# A helical minibinder against a Phenylobacterium response regulator

The target is a response regulator from Phenylobacterium sp., or possibly one domain of that protein.

Target sequence: MDLRLKPIVLVVEDEALIRMLAVSAFLDEGFEVLEVKHAAQARDVHGRATQVHLLFTDVSAPGEMNGIELAEELKARAPALQVIITSARPLLRAVDHLPATFVIKPYDAESVCKTGRALLAA

The binder is a miniprotein of 69 residues.

Starting sequence: MSESEVESILEQLRELAERAAERGDGRRGRLIRRMYSSFAEPIRSGDEERVERFAERLKGFIRREARRQ

The site on the target is a helical surface bearing nonpolar Ala16, Leu17, Ile18, Met20 and Leu21. Around it lie the target's Ser24, acidic Glu15, Asp28 and Glu110, and a loop from Lys105 to Asp108. The binder faces this site with its second and third helices.

All structures and binding outcomes here are computed predictions, with no assay behind them. Each variant is made from, and compared with, the best design so far, called the parent sequence.

## The acidic rim

The first edit is Arg64 to Lys, in binder helix 3, where the arginine lies against target Glu110 and forms a salt bridge with it. Compared with the parent sequence, the variant is predicted to be equivalent, and it is not kept. Lysine preserves the salt bridge, so either positive side chain appears to serve.

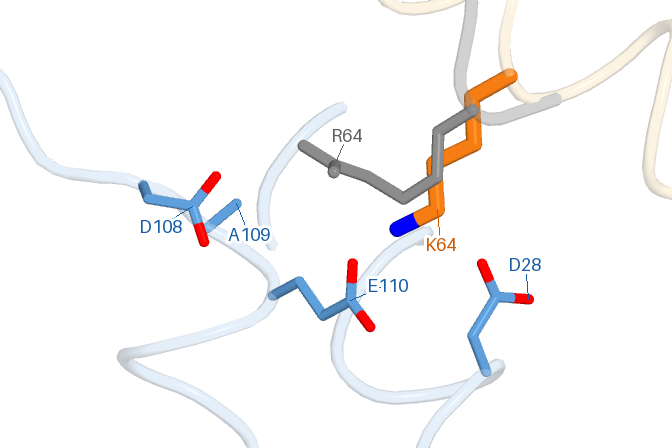
Arg64 to Lys near target Asp28, Asp108 and Glu110, with the old side chain gray, the new one orange and target residues blue. In every panel, a dashed line is a polar contact in that particular model; the text counts only contacts that most of the models share.

The next variant pairs Arg28 to Thr with Arg67 to Asp. In helix 2, Arg28 hydrogen-bonds to target Ser24 and pairs with target Asp28, while Arg67 in helix 3 has no steady partner. For binding, the pair is predicted to be detrimental. No reliable placement of the binder emerges. Losing positive charge near an acidic rim may be responsible, but neither edit can be singled out.

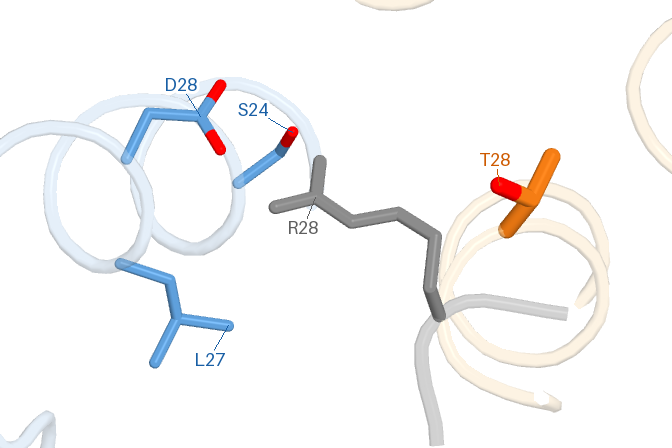
Arg28 to Thr, laid onto the parent's pose, with target Ser24, Leu27 and Asp28.

Three edits follow in helix 3: Leu58 to Lys, Arg64 to Lys and Arg68 to Asn. The original residues meet target Leu17, Glu110 and Asp28, respectively. Predicted affinity falls sharply, and the binder's position is again uncertain. Since Lys64 alone is tolerated, the likely causes are a charge placed on the nonpolar face, the removal of Arg68's salt bridge, or both.

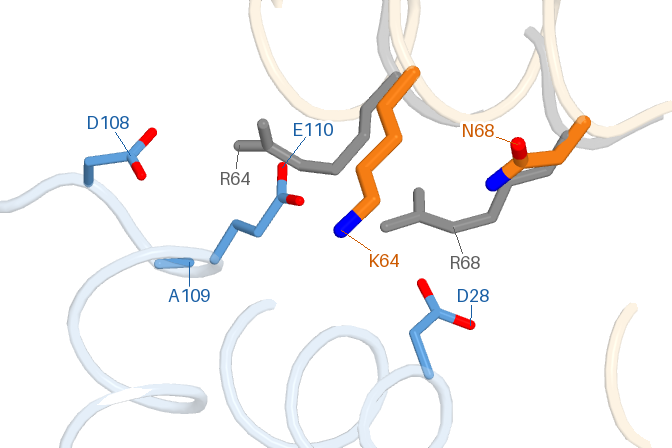
Arg64 to Lys and Arg68 to Asn, laid onto the parent's pose, with target Asp28, Asp108 and Glu110.

Arg50 to Lys alters a helix 3 residue that only grazes target Glu15. With this edit, modelled binding gets better, and Lys50 enters the parent sequence. The lysine forms a salt bridge with that glutamate, although binder Arg28 loses its hydrogen bond to target Ser24. The shorter side chain may place its charge more conveniently.

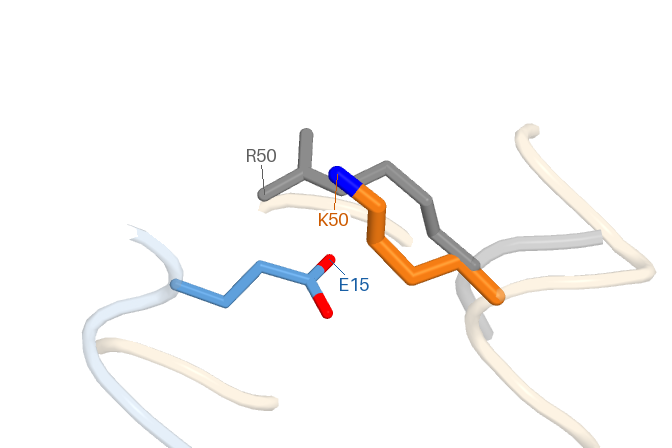
Arg50 to Lys beside target Glu15.

## The target helix and neighbouring Glu15

Leu58 to Phe enlarges a helix 3 residue resting on target Leu17. Against the parent sequence, predicted binding is worse. The ring reaches both Leu17 and Leu21 of the target, and binder Arg28 regains its hydrogen bond, but binder Met35 loses touch with target Leu17. The added bulk may crowd an already fitted surface.

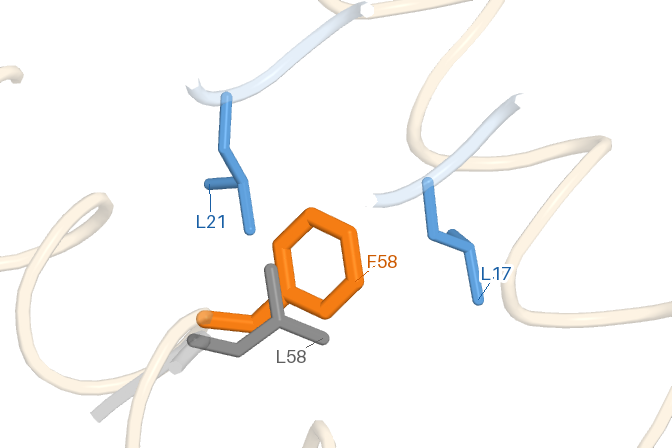
Leu58 to Phe with target Leu17 and Leu21.

Ser38 to Glu, in helix 2, comes with Glu56 to Thr, in helix 3. The serine touches target Leu17, while Glu56 makes no lasting contact. The combination is predicted to be beneficial for binding, and both edits are carried forward. Glu38 lies against target Ala16 and Met20, Thr56 has no steady partner, and Arg28's hydrogen bond to target Ser24 returns. The longer side chain at 38 may cover more nonpolar surface, though the two contributions cannot be separated.

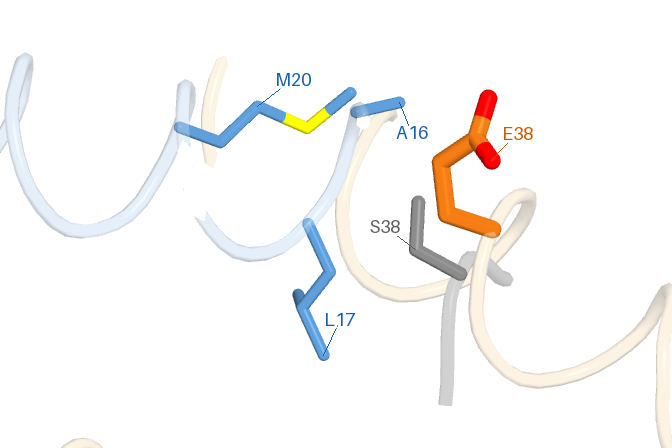
Ser38 to Glu with target Ala16, Leu17 and Met20.

Arg53 to Leu replaces a helix 3 residue that forms a salt bridge with target Glu15. Predicted affinity for this variant goes down. Leucine finds no steady contact in this pose, so the binder seems to give up a charge pair for nothing in return.

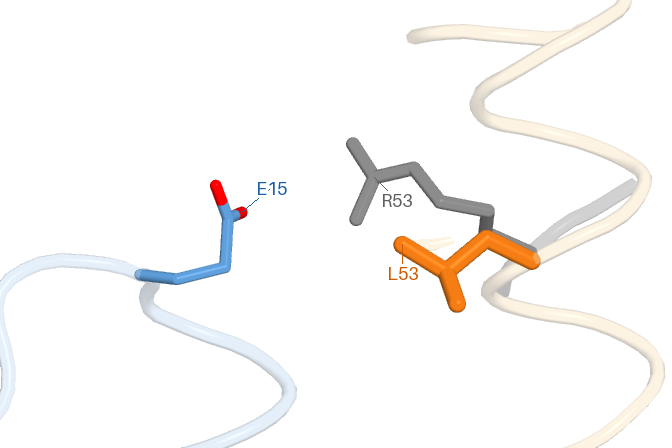
Arg53 to Leu beside target Glu15.

Helix 2 next receives Leu31 to Ile, Arg34 to Asn and Met35 to Ser. Leu31 covers target Met20, Val23 and Ser24, and Met35 covers target Leu17, Met20 and Leu21. Arg34 touches target Met20 and pairs with target Glu35, close to the like charge of target Arg19. For this trio, computed binding gets much worse. Ile31 retains only target Val23, Ser35 only target Met20, and Asn34 nothing steady. Thinner nonpolar packing probably explains much of the loss.

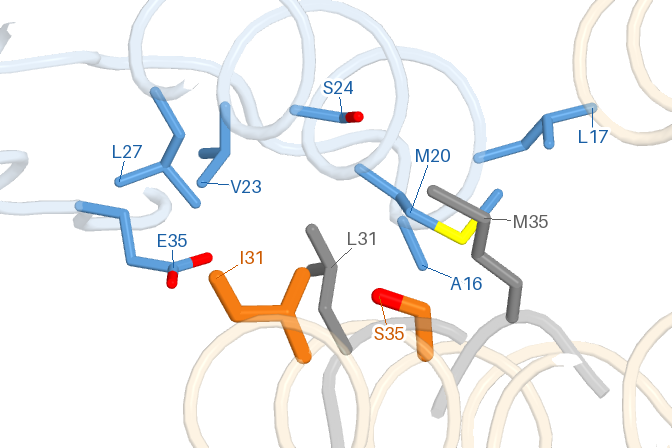
Leu31 to Ile and Met35 to Ser, with target residues including Leu17, Met20, Val23 and Ser24.

## Between the target helix and the Pro106 loop

Another variant combines Arg28 to His, Arg34 to Gln and Arg57 to Met. Arg28 engages target Ser24 and Asp28, Arg34 meets target Met20 and Glu35, and Arg57 in helix 3 lies across target Ile18 and Leu21. Relative to the parent sequence, the prediction is better, and all three edits are kept.

The binder shifts its pose. His28 has no steady contact and Gln34 keeps target Met20, while Met57 holds the arginine's contacts and adds target Pro106 and Tyr107. Binder Glu38, Lys50 and Phe54 pick up target Leu17, Glu15 and Ile18, respectively, as contacts with target Val23, Leu27 and Val33 lapse. Flexible, uncharged methionine plausibly suits the space between helix and loop, but the gain belongs to the edits as a group.

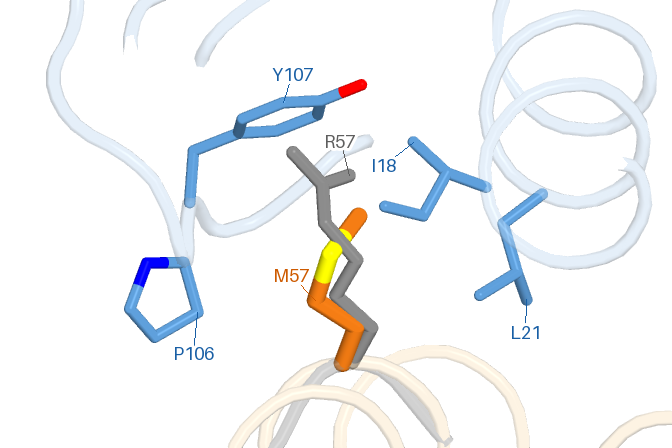
Arg57 to Met, with the old binder laid onto the new pose, beside target Ile18, Leu21, Pro106 and Tyr107.

Gln34 to Arg reverses one of those edits, at a residue touching target Met20. For binding, the reversal is predicted to be neutral, and Gln34 stays. Arginine keeps the same contact while bringing its charge near target Arg19. Glutamine is therefore unlikely to account for the preceding gain by itself.

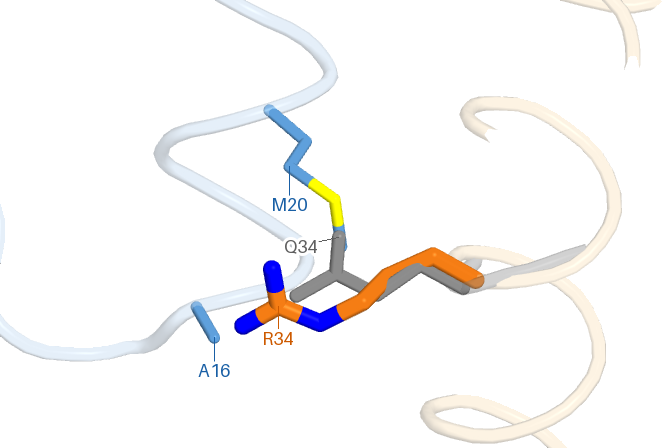
Gln34 to Arg with target Ala16 and Met20.

Phe39 to Gln changes a helix 2 residue in only marginal contact with target Leu17. Predicted affinity drops. Gln39 settles against that leucine, and binder Arg27 gains target Leu27, Val33 and Glu35. However, binder Glu38 leaves target Leu17 and Met20, and Met57 leaves target Pro106. The ring may help position the binder's helices despite having little direct contact.

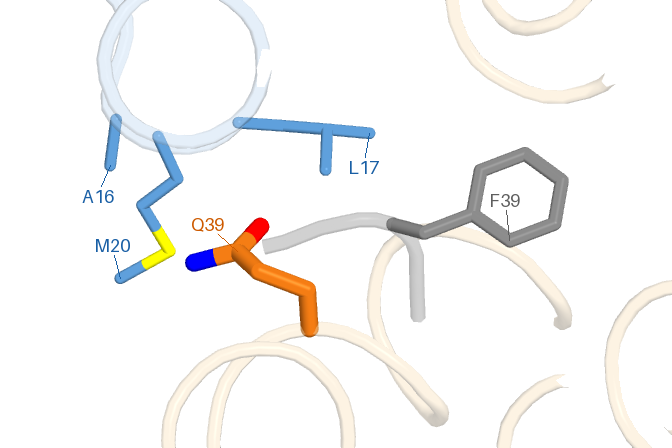
Phe39 to Gln, with the old binder laid onto the new pose, beside target Ala16, Leu17 and Met20.

Phe39 to Gln is then combined with Gly60 to Gln, at a helix 3 position that just brushes target Asp108. When it comes to this pair, modelled binding gets worse. The glutamines reach target Leu17 and Asp108, respectively, but binder Met35 and Glu38 both lose target Leu17, and Glu38 also loses target Met20. An added contact at the edge apparently cannot offset looser central packing.

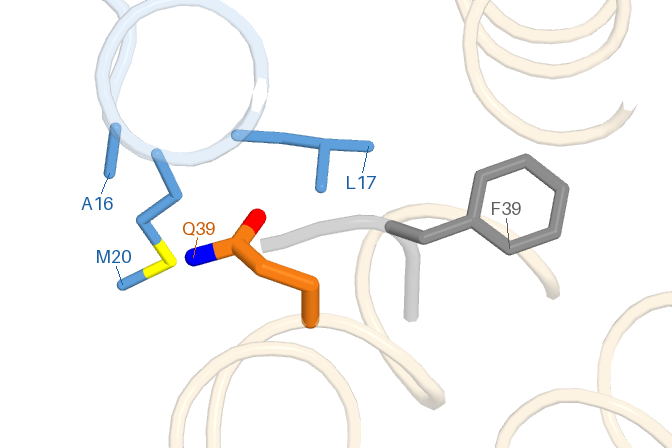
Phe39 to Gln in the paired variant, with the old binder laid onto the new pose, beside target Ala16, Leu17 and Met20.

Glu38 to Trp puts a large ring where the glutamate meets target Ala16, Leu17 and Met20. The variant is predicted to bind less well than the parent sequence. Tryptophan touches the same residues, yet binder Gln34 loses target Met20, Phe54 loses target Glu15, and Arg64 loses a hydrogen bond to target Ser24. Its bulk may unsettle the wider interface.

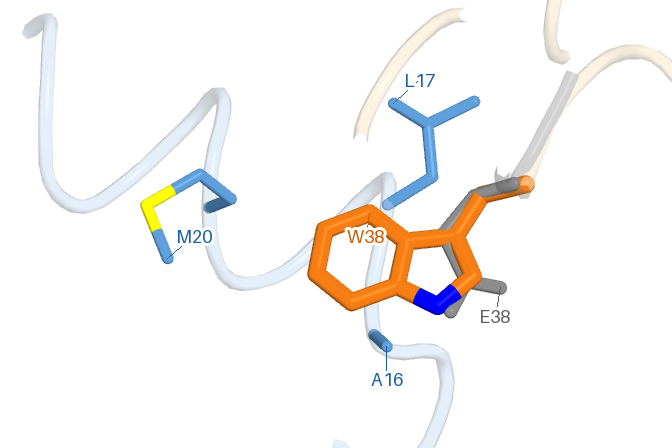
Glu38 to Trp with target Ala16, Leu17 and Met20.

Met57 to Ser shortens the side chain spanning target Ile18, Leu21, Pro106 and Tyr107. For binding, the edit is computed to be detrimental. Serine scarcely reaches this surface, and the binder also loses Lys50's salt bridge and Arg64's hydrogen bond. Position 57 seems to need a long side chain with nonpolar surface to offer.

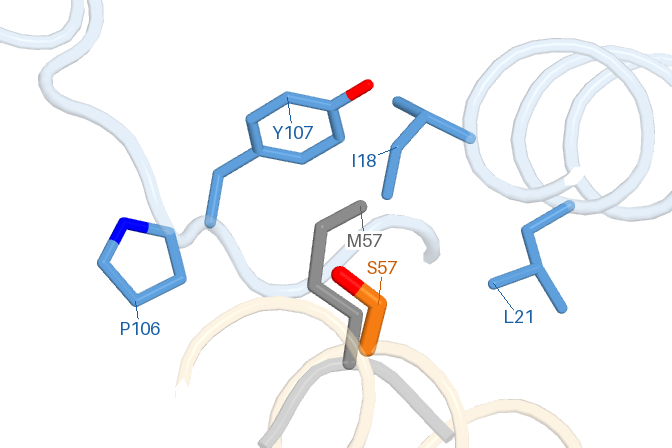
Met57 to Ser with target Ile18, Leu21, Pro106 and Tyr107.

Arg53 to Leu is tried in the present parent sequence, where the arginine pairs with target Glu15. Predicted affinity goes up, and Leu53 is kept. It now rests on target Lys105 and Pro106, although binder Glu38 comes near the like charge of target Glu15. The same edit was unfavourable before the pose shifted, which suggests that the shift brings the loop within leucine's reach.

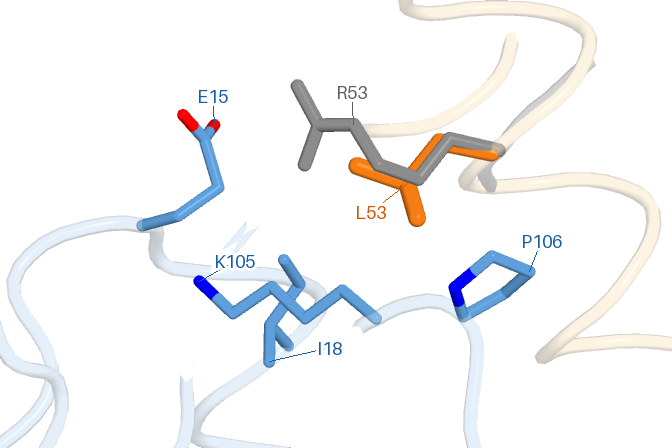
Arg53 to Leu with target Glu15, Ile18, Lys105 and Pro106.

## The face over target Leu17 and Leu21

Lys50 to Arg accompanies Phe61 to Met, both in helix 3. The lysine pairs with target Glu15, and the ring rests on target Leu21. With these edits, expected binding gets worse. Both replacements keep those partners, so the contacts do not explain the result. The earlier preference for lysine at 50 means the loss cannot simply be assigned to Met61.

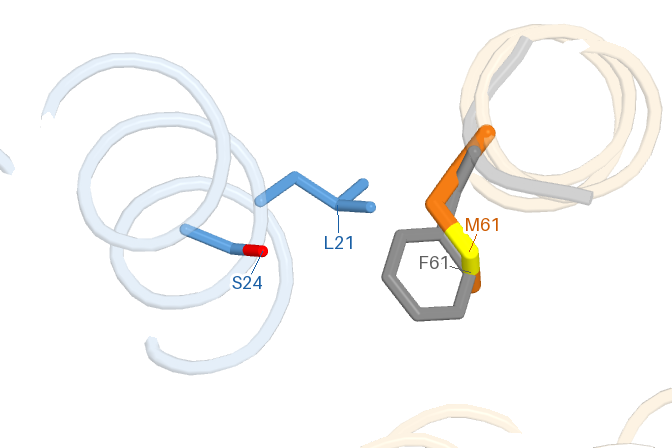
Phe61 to Met with target Leu21 and Ser24.

Leu53 to Arg, Phe54 to Val and Arg67 to Lys also fall in helix 3. Leu53 touches target Lys105 and Pro106, Phe54 covers target Glu15, Leu17 and Ile18, and Arg67 now pairs with target Glu110. Against the parent sequence, predicted binding is far worse. Arg53 trades the loop for a salt bridge to target Glu15, Val54 no longer reaches that glutamate, and Lys67 has no steady partner. These losses probably add up, in unknown shares.

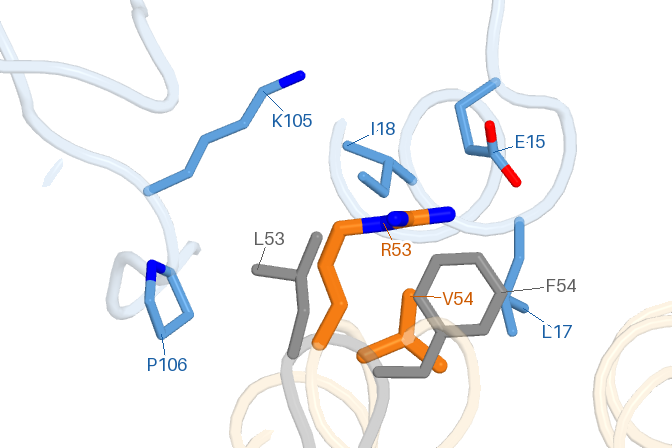
Leu53 to Arg and Phe54 to Val, with target Glu15, Leu17, Ile18, Lys105 and Pro106.

Ala21 to Lys, at a binder helix 1 position without steady target contact, comes with Met35 to Phe, over target Leu17, Met20 and Leu21. Together they are predicted to be detrimental to binding. Phenylalanine keeps the methionine's partners and binder Leu53 gains target Ile18, so the contacts reveal no clear cause. A rigid ring may fit less well, or the lysine may disturb the binder itself.

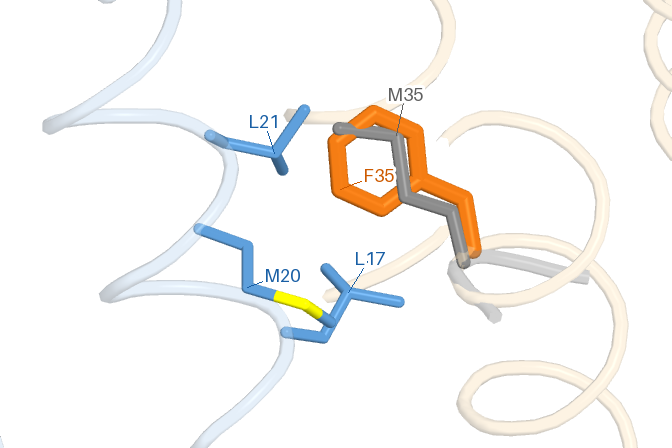
Met35 to Phe with target Leu17, Met20 and Leu21.

Glu38 to Ala trims a residue that lies on target Ala16, Leu17 and Met20, near the like charge of target Glu15. Predicted affinity stays about the same, and Glu38 remains. Alanine touches only target Leu17, so relief of repulsion may balance the lost packing.

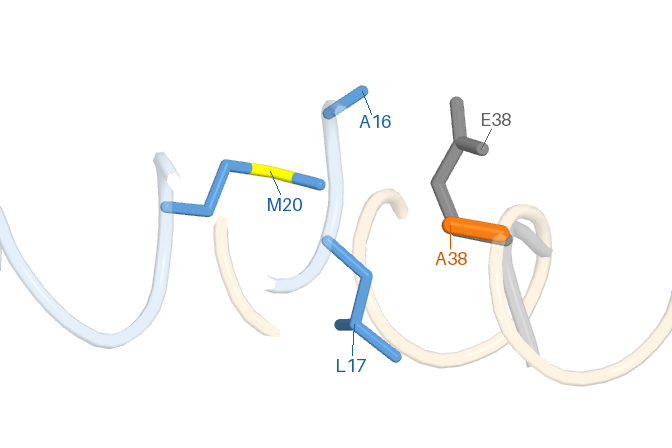
Glu38 to Ala with target Ala16, Leu17 and Met20.

## The interface as a whole

The best design carries Arg28 to His, Arg34 to Gln, Ser38 to Glu, Arg50 to Lys, Arg53 to Leu, Glu56 to Thr and Arg57 to Met. It is predicted to bind far better than the starting design, and its interface is modelled with confidence.

Final sequence: MSESEVESILEQLRELAERAAERGDGRHGRLIRQMYSEFAEPIRSGDEEKVELFATMLKGFIRREARRQ

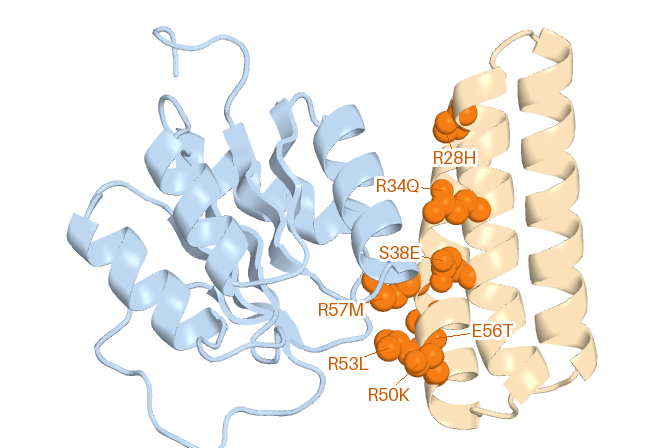
The final complex, with the target pale blue, the binder pale orange and side chains that differ from the start as orange spheres.

The predictions favor a closely fitted nonpolar centre, with binder Leu31, Met35, Phe54, Leu58 and Phe61 covering target Leu17, Ile18, Met20 and Leu21. They favor extending that surface to the target's Pro106 loop through methionine at 57 and, once the pose allows, leucine at 53. Binder Phe39 appears to provide support, while position 34 accepts glutamine or arginine and position 38 glutamate or alanine.

At the rim, the favored design meets acidic groups with positive ones: Lys50 faces target Glu15, Arg64 and Arg68 face target Asp28, and Arg67 faces target Glu110.

The predictions argue against large rings at binder positions 38 and 58, glutamine at 39 and serine at 57. Less directly, because the evidence comes from combined edits, they also discourage placing a charge at 58, shrinking Met35 or Phe54, and stripping positive charge from the end of helix 3.